The target is nuclear transport factor 2 from Cyanophyceae: MTTTTYQTPILPDLTVPVVMGYFRSLNAGDCPQTAQYFAPYGELHPPFQGGIVGVEAIEAYLEAEAQSLTCFPEQATVQTAGDGCQLVQVRGHVKTPHFSVPVAWTFNLNSQSQIERVEIRLLASPEQLLELQQFG

The starting design is a 93-residue minibinder: SREIERLLREIKEILRQIKENLGVKVNPDEVVDLIRELADYTAREKGERVAVRFLREVIRMLREILGNPGRKVTLRQIIMEILQIFADVVANN

In silico complex, binder last:
Amino acid sequence: MTTTTYQTPILPDLTVPVVMGYFRSLNAGDCPQTAQYFAPYGELHPPFQGGIVGVEAIEAYLEAEAQSLTCFPEQATVQTAGDGCQLVQVRGHVKTPHFSVPVAWTFNLNSQSQIERVEIRLLASPEQLLELQQFG
Amino acid sequence: SREIERLLREIKEILRQIKENLGVKVNPDEVVDLIRELADYTAREKGERVAVRFLREVIRMLREILGNPGRKVTLRQIIMEILQIFADVVANN
């Protein structure tokens, strides 16, 4: 029996189950499960391109683009509206075998805790990029 | 500088061709903004000649991608190669 564990830093302010599930399934390579956290017309907005709309398109994108990435969420804040919708802002980094890039995620969750939109931004200070990169 | 701006315009055109001819979903303006920030940092810290070298290495890489469509390069790979070129140029100059 093989147990796969992903070591994620505990988010300092709270645990939001759908956001934790998103990162866990994404890092495990479970693209169908990752896409299922989205609302039916939910949007994934990767950096440097247009948004991807809908569960099937999001799954296809993740299969093509996200398989060699590991996301490390490190800090989060949560704002909850009166109708139960939430804004979750996450900061951390993403690793490939050769590079590490600081990243911010902004999740907009509907009142049923489905992802309506997640926007992904590179935090692009040249100094930070140099400090985070391992050079031989 | 005028050379840096000329090279950035060339990069934007190559990215547009990569988008149109290879089907890579890229926003060329956003990638050029990243490259400009890296070039400006390089010019300030290492001088304009080094910044021009950085931009020329990016152009060379992008033209190789455009000329070799069978490689099926993704946007993520393009961005990571730009960052690698930046880091290498700064480290070696």

The site has two main patches. A target loop running from Pro47 to Gly50 presents Phe48 to binder residues Asn27, Glu30, Val31, Leu34, Leu75 and Ile79. A target helix carrying Pro126, Leu129 and Leu130 meets further residues of binder helices 2 and 4, including Tyr41, Leu83 and Phe86. Target Glu65 and Phe99 provide additional contacts. All structures and outcomes here are predictions, with no affinity measurements behind them. Each design edits the binder and is compared with the baseline, the best design up to that point.

Changing Leu75 to Val, in helix 4, gives a design that ranks better and becomes the baseline. Both side chains rest against target Phe48 and Gln49. Elsewhere, binder Lys25 gains a backbone hydrogen bond with target Gly50 and binder Arg76 a salt bridge with target Glu65, while some packing against target Leu69 and Phe99 is lost. The shorter side chain may let the binder settle closer to the loop.

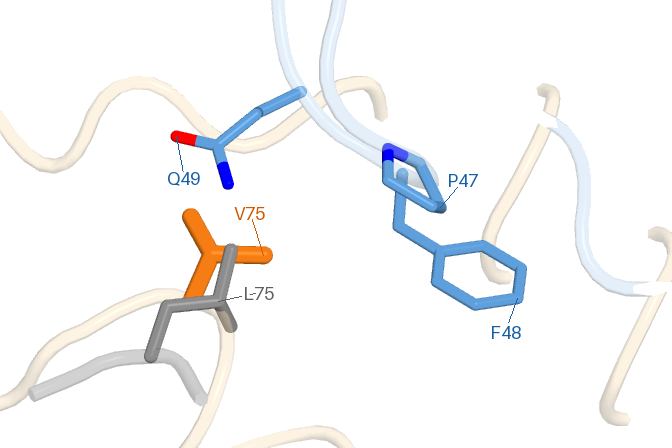
Leu75 to Val beside target Pro47, Phe48 and Gln49, with the old side chain in gray, the new one in orange and target residues in blue. Dashes in these pictures mark polar contacts in a single prediction; the discussion ignores those that don't recur across predictions.

Val31 to Leu, combined with Val90 to Met, is expected to reduce affinity. Leu31 in helix 2 still touches target Phe48, whereas Met90 in helix 4 gives up valine's marginal contact with target Leu130. Neither longer side chain finds a new partner, and their effects cannot be separated.

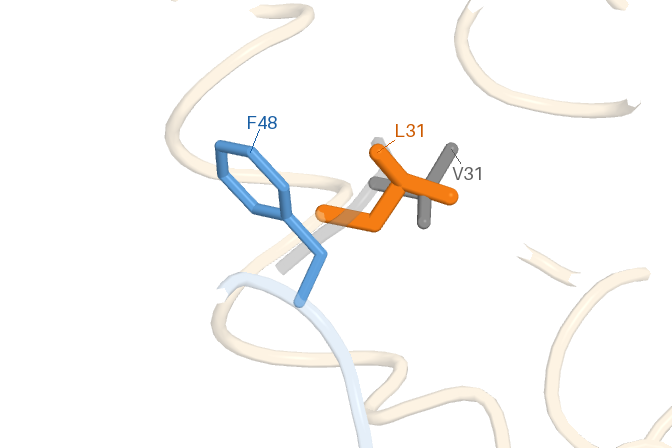
Val31 to Leu beside target Phe48.

With Ile79 changed to His, the design ranks far worse. Isoleucine in helix 4 lies against target Phe48, but the variant cannot be placed reliably on the target. A polar imidazole probably suits this hydrophobic contact poorly.

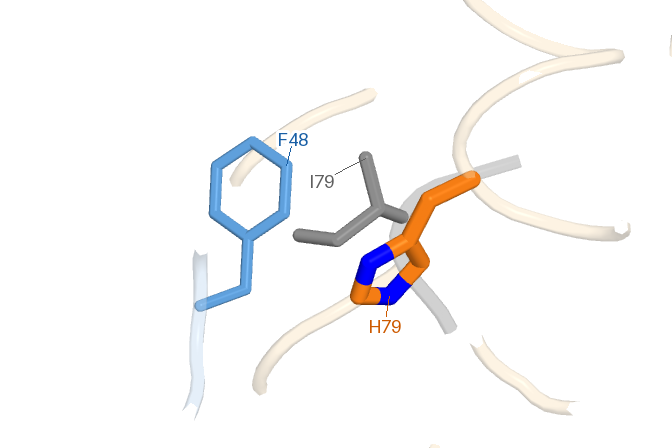
Ile79 to His, shown with target Phe48.

Ile79 to Leu leaves the ranking essentially unchanged, so the baseline keeps isoleucine. Leucine preserves the packing against target Phe48, suggesting that aliphatic character matters more here than where the side chain branches.

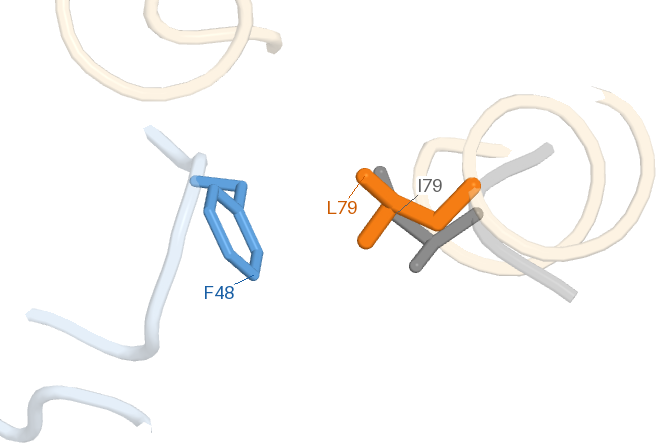
Ile79 to Leu next to target Phe48.

The design carrying Asn27 to Phe and Tyr41 to Met is expected to be a weaker binder. Phe27, in a binder loop, keeps the backbone hydrogen bond with target Phe48 and spreads across that residue, Gln49 and Gly50. Met41 in helix 2 stays on target Pro126 but exchanges Glu127 for Leu130. The binder shifts, and its Lys25 and Glu30 lose their hydrogen bonds to the target loop. These losses may outweigh the added packing, although neither edit can be singled out.

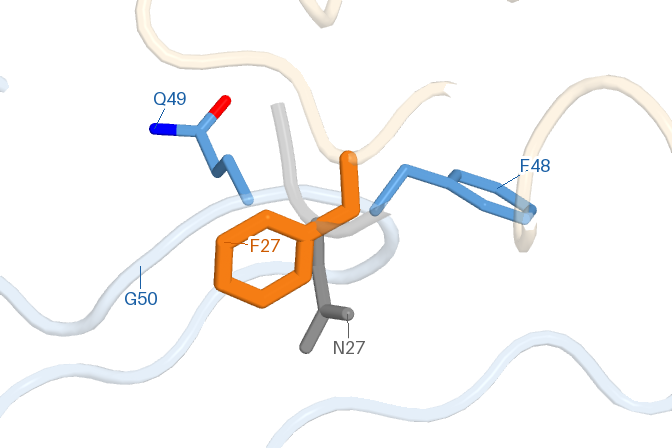
Asn27 to Phe with target Phe48, Gln49 and Gly50.

Tyr41 to Phe ranks about level with the baseline and is not retained. The ring still covers target Pro126 and Glu127 and also reaches Leu130, so the tyrosine hydroxyl appears dispensable.

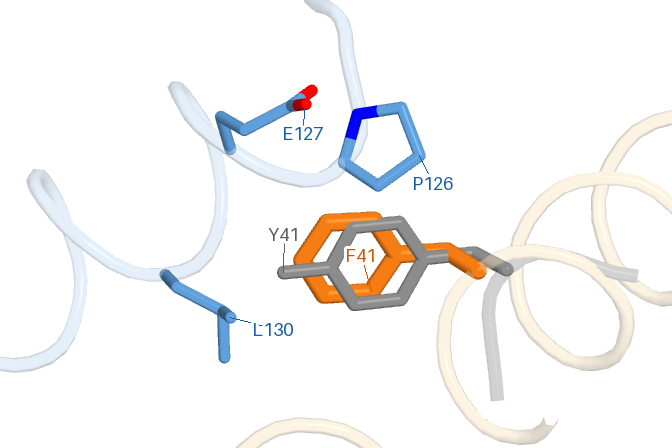
Tyr41 to Phe beside target Pro126, Glu127 and Leu130.

Editing Phe86 to Ile in helix 4 produces a design that ranks worse. Phenylalanine spans target Pro126 and Leu130, while isoleucine touches only Leu130. The smaller side chain seems to lack the reach to cover this nonpolar surface.

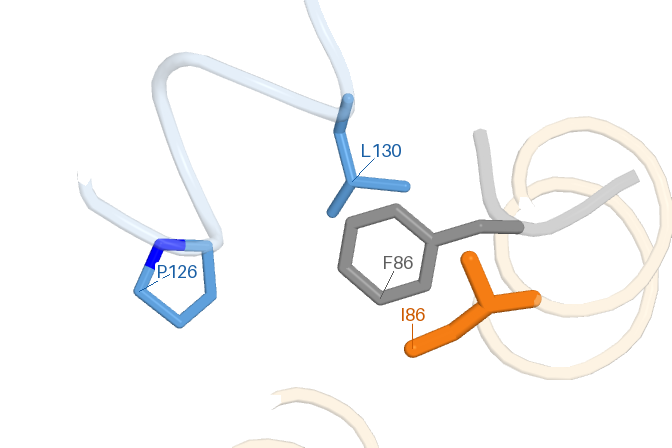
Phe86 to Ile with target Pro126 and Leu130.

Together, Ile79 to Gln and Ala87 to Ser are expected to reduce affinity sharply. The original helix 4 residues contact target Phe48 and Gln133, respectively, and the variant has no dependable binding arrangement. A polar group beside Phe48 is a plausible cause, as with His79, but the serine may also contribute.

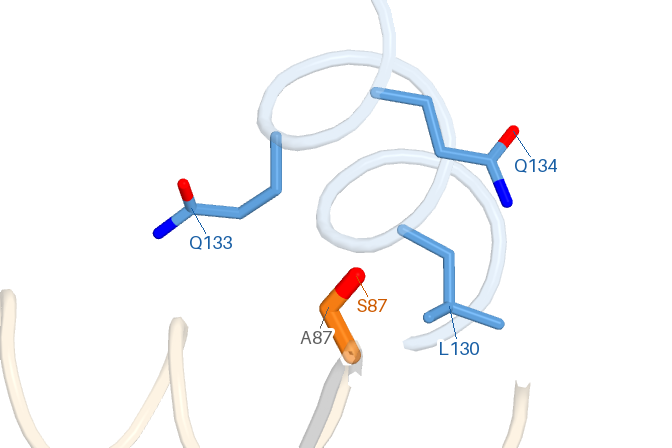
Ala87 to Ser, overlaid on the baseline pose, with target Leu130, Gln133 and Gln134.

Asn27 to Ala paired with Glu30 to Trp ranks worse. Ala27 keeps the backbone hydrogen bond with target Phe48 but no longer touches Gln49. Trp30, in helix 2, lies against both target residues without replacing glutamate's hydrogen bond to the Phe48 backbone. Binder Lys25 also loses its hydrogen bond, and binder Arg76 trades its salt bridge with target Glu65 for a backbone hydrogen bond. The new packing apparently fails to make up for these changes.

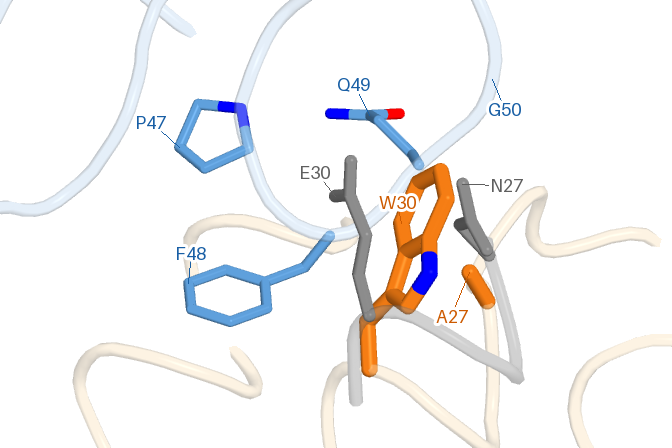
Glu30 to Trp and Asn27 to Ala along target Pro47, Phe48, Gln49 and Gly50.

A design combining Tyr41 to Val with Val75 to Leu is expected to be a much weaker binder. The baseline residues contact the target helix at Pro126 and Glu127 and the target loop at Phe48 and Gln49, respectively, but the variant's placement is uncertain. Because the starting design accommodates Leu75, losing the ring at position 41 probably contributes, though that edit is not tested alone.

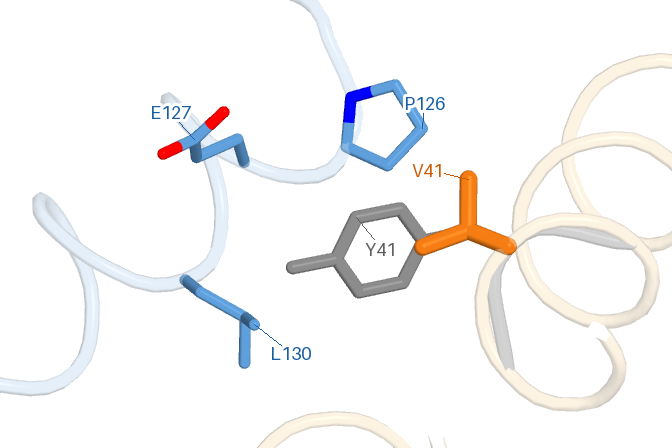
Tyr41 to Val, overlaid on the baseline pose, with target Pro126, Glu127 and Leu130.

When helix 2 receives both Glu30 to Ile and Leu34 to Tyr, the design ranks far worse. Both new side chains still touch target Phe48, but the hydrogen bond from position 30 disappears, as does the one between binder Lys25 and target Gly50. The pairing leaves the effect of the tyrosine unresolved.

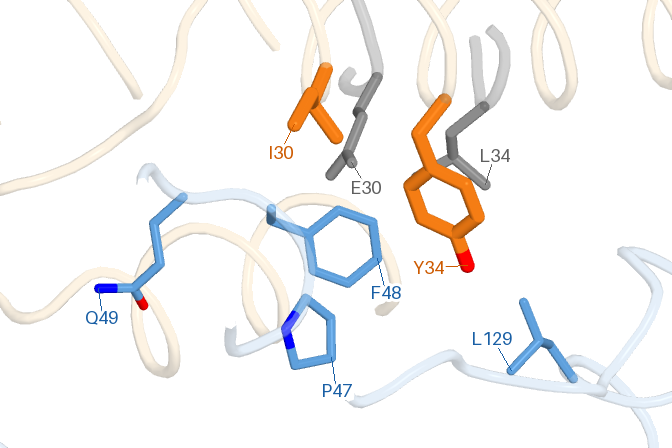
Glu30 to Ile and Leu34 to Tyr with target Pro47, Phe48, Gln49 and Leu129.

Glu30 to Val alone is expected to reduce affinity greatly. Valine maintains contact with target Phe48, but its side chain cannot hydrogen bond to that residue's backbone. The Trp30 and Ile30 designs lack the same bond, which supports the inference that it helps anchor the binder to the loop.

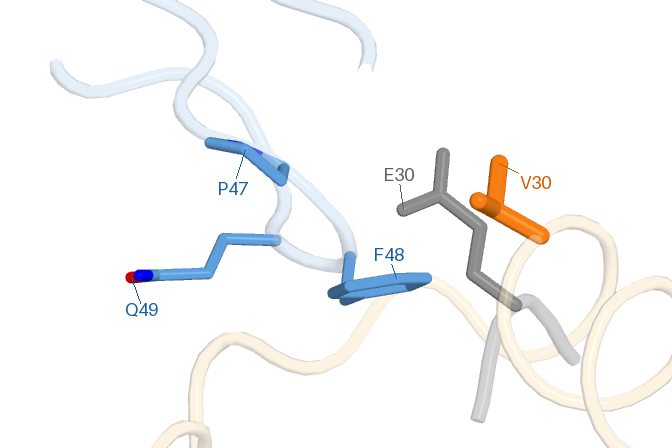
Glu30 to Val beside target Pro47, Phe48 and Gln49.

Val75 to Asn with Val90 to Leu ranks far worse. Asn75 replaces valine's packing with hydrogen bonds to target Gln49 and the Pro47 backbone, and Leu90 makes fuller contact with target Leu130. Meanwhile, the binder loses its Lys25 hydrogen bond and Arg76 salt bridge. The new bonds may not repay the cost of removing water from an amide, although either edit could be responsible.

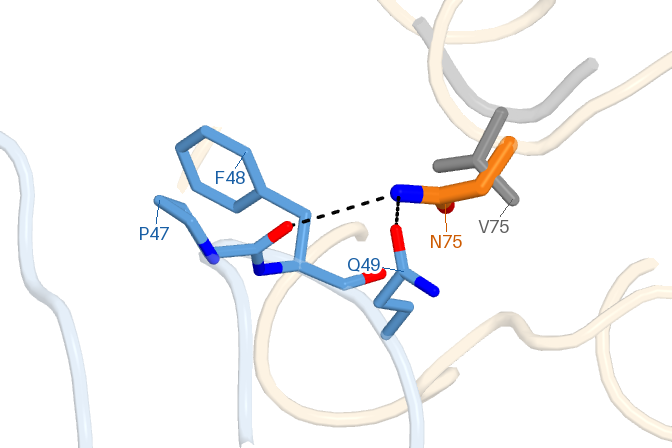
Val75 to Asn with target Pro47, Phe48 and Gln49.

Lys25 to Pro and Glu45 to Lys are jointly expected to enhance affinity, and both enter the baseline. Pro25 retains the backbone hydrogen bond with target Gly50, while position 45 in helix 2 has no persistent target contact before or after. The contacts do not explain the gain. Proline may stiffen the binder loop, or the altered surface charge may help.

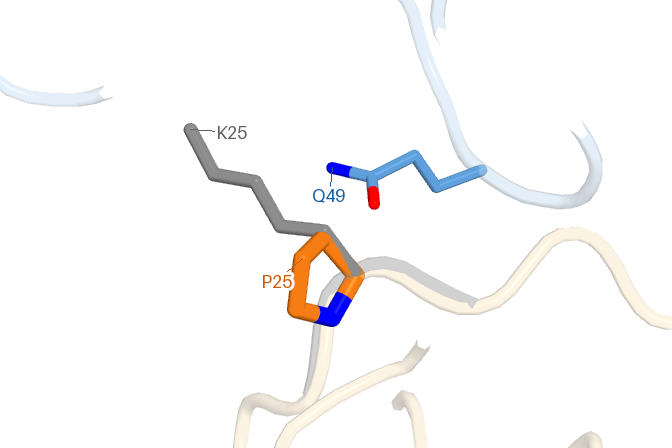
Lys25 to Pro near target Gln49.

Changing Val31 to Met yields what is expected to be a much weaker binder. Both residues touch target Phe48, so the contacts alone offer no explanation. Taken with the Leu31 design, the result suggests limited room for a longer side chain.

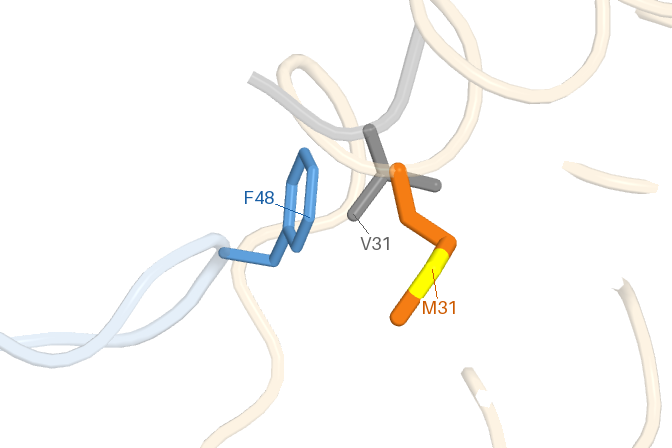
Val31 to Met beside target Phe48.

Leu34 to Phe ranks better and is carried forward. The ring keeps the contact with target Phe48 and extends to target Leu129, although binder Asn27 loses its packing against Phe48. Bridging the two patches with one hydrophobic side chain plausibly accounts for the gain. The earlier Tyr34 design also has a ring here, but it adds a hydroxyl and lacks Glu30.

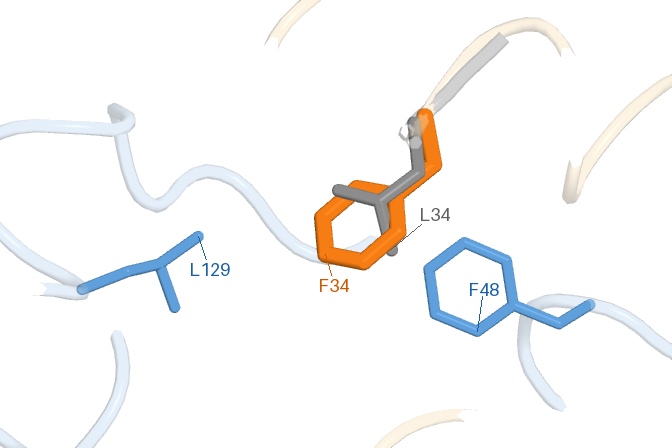
Leu34 to Phe with target Phe48 and Leu129.

Gln84 to Gly, in helix 4, has little expected effect on affinity and is not adopted. Either residue only grazes target Gln133, suggesting that this side chain adds little to the interface.

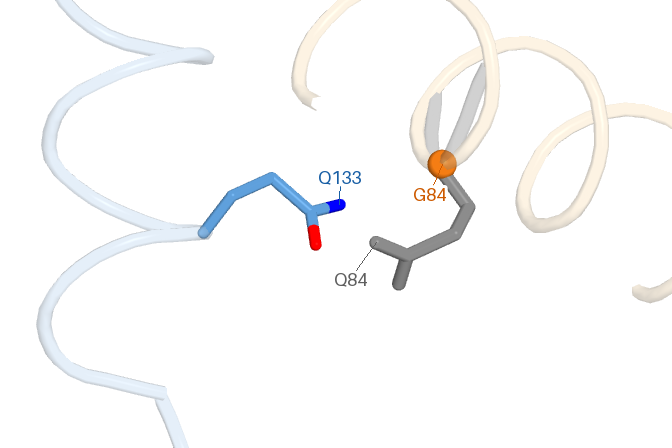
Gln84 to Gly near target Gln133.

The best design overall carries Lys25 to Pro, Leu34 to Phe, Glu45 to Lys and Leu75 to Val. It ranks far better than the start, and its interface is predicted with confidence.

Its sequence is: SREIERLLREIKEILRQIKENLGVPVNPDEVVDFIRELADYTARKKGERVAVRFLREVIRMLREILGNPGRKVTVRQIIMEILQIFADVVANN

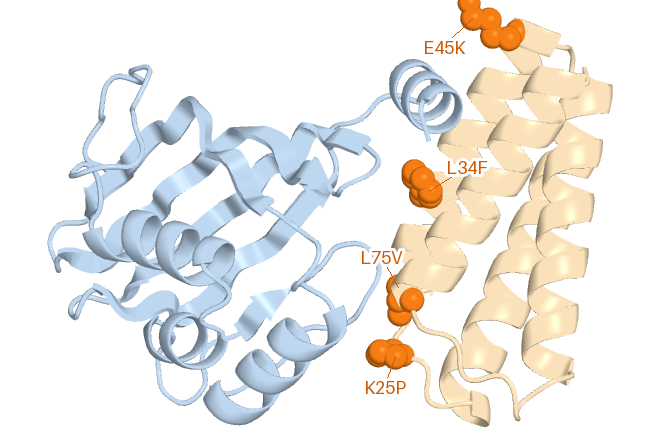
The final complex, with the target in pale blue, the binder in pale orange and side chains that differ from the start as orange spheres.

The predictions favor a binder that surrounds target Phe48 with closely fitted nonpolar side chains: valine at positions 31 and 75, isoleucine or leucine at 79, and phenylalanine at 34, which also reaches target Leu129. They favor hydrogen bonds to the target loop's backbone from the binder's Glu30 side chain and its main chain at 25 and 27. Over target Pro126 and Leu130, aromatic rings are preferred at binder positions 41 and 86. They argue against histidine at 79, methionine at 31, isoleucine at 86 and hydrophobic replacements for Glu30. Polar amides at 75 or 79 and loss of the ring at 41 also look unfavorable, though that evidence comes only from paired edits.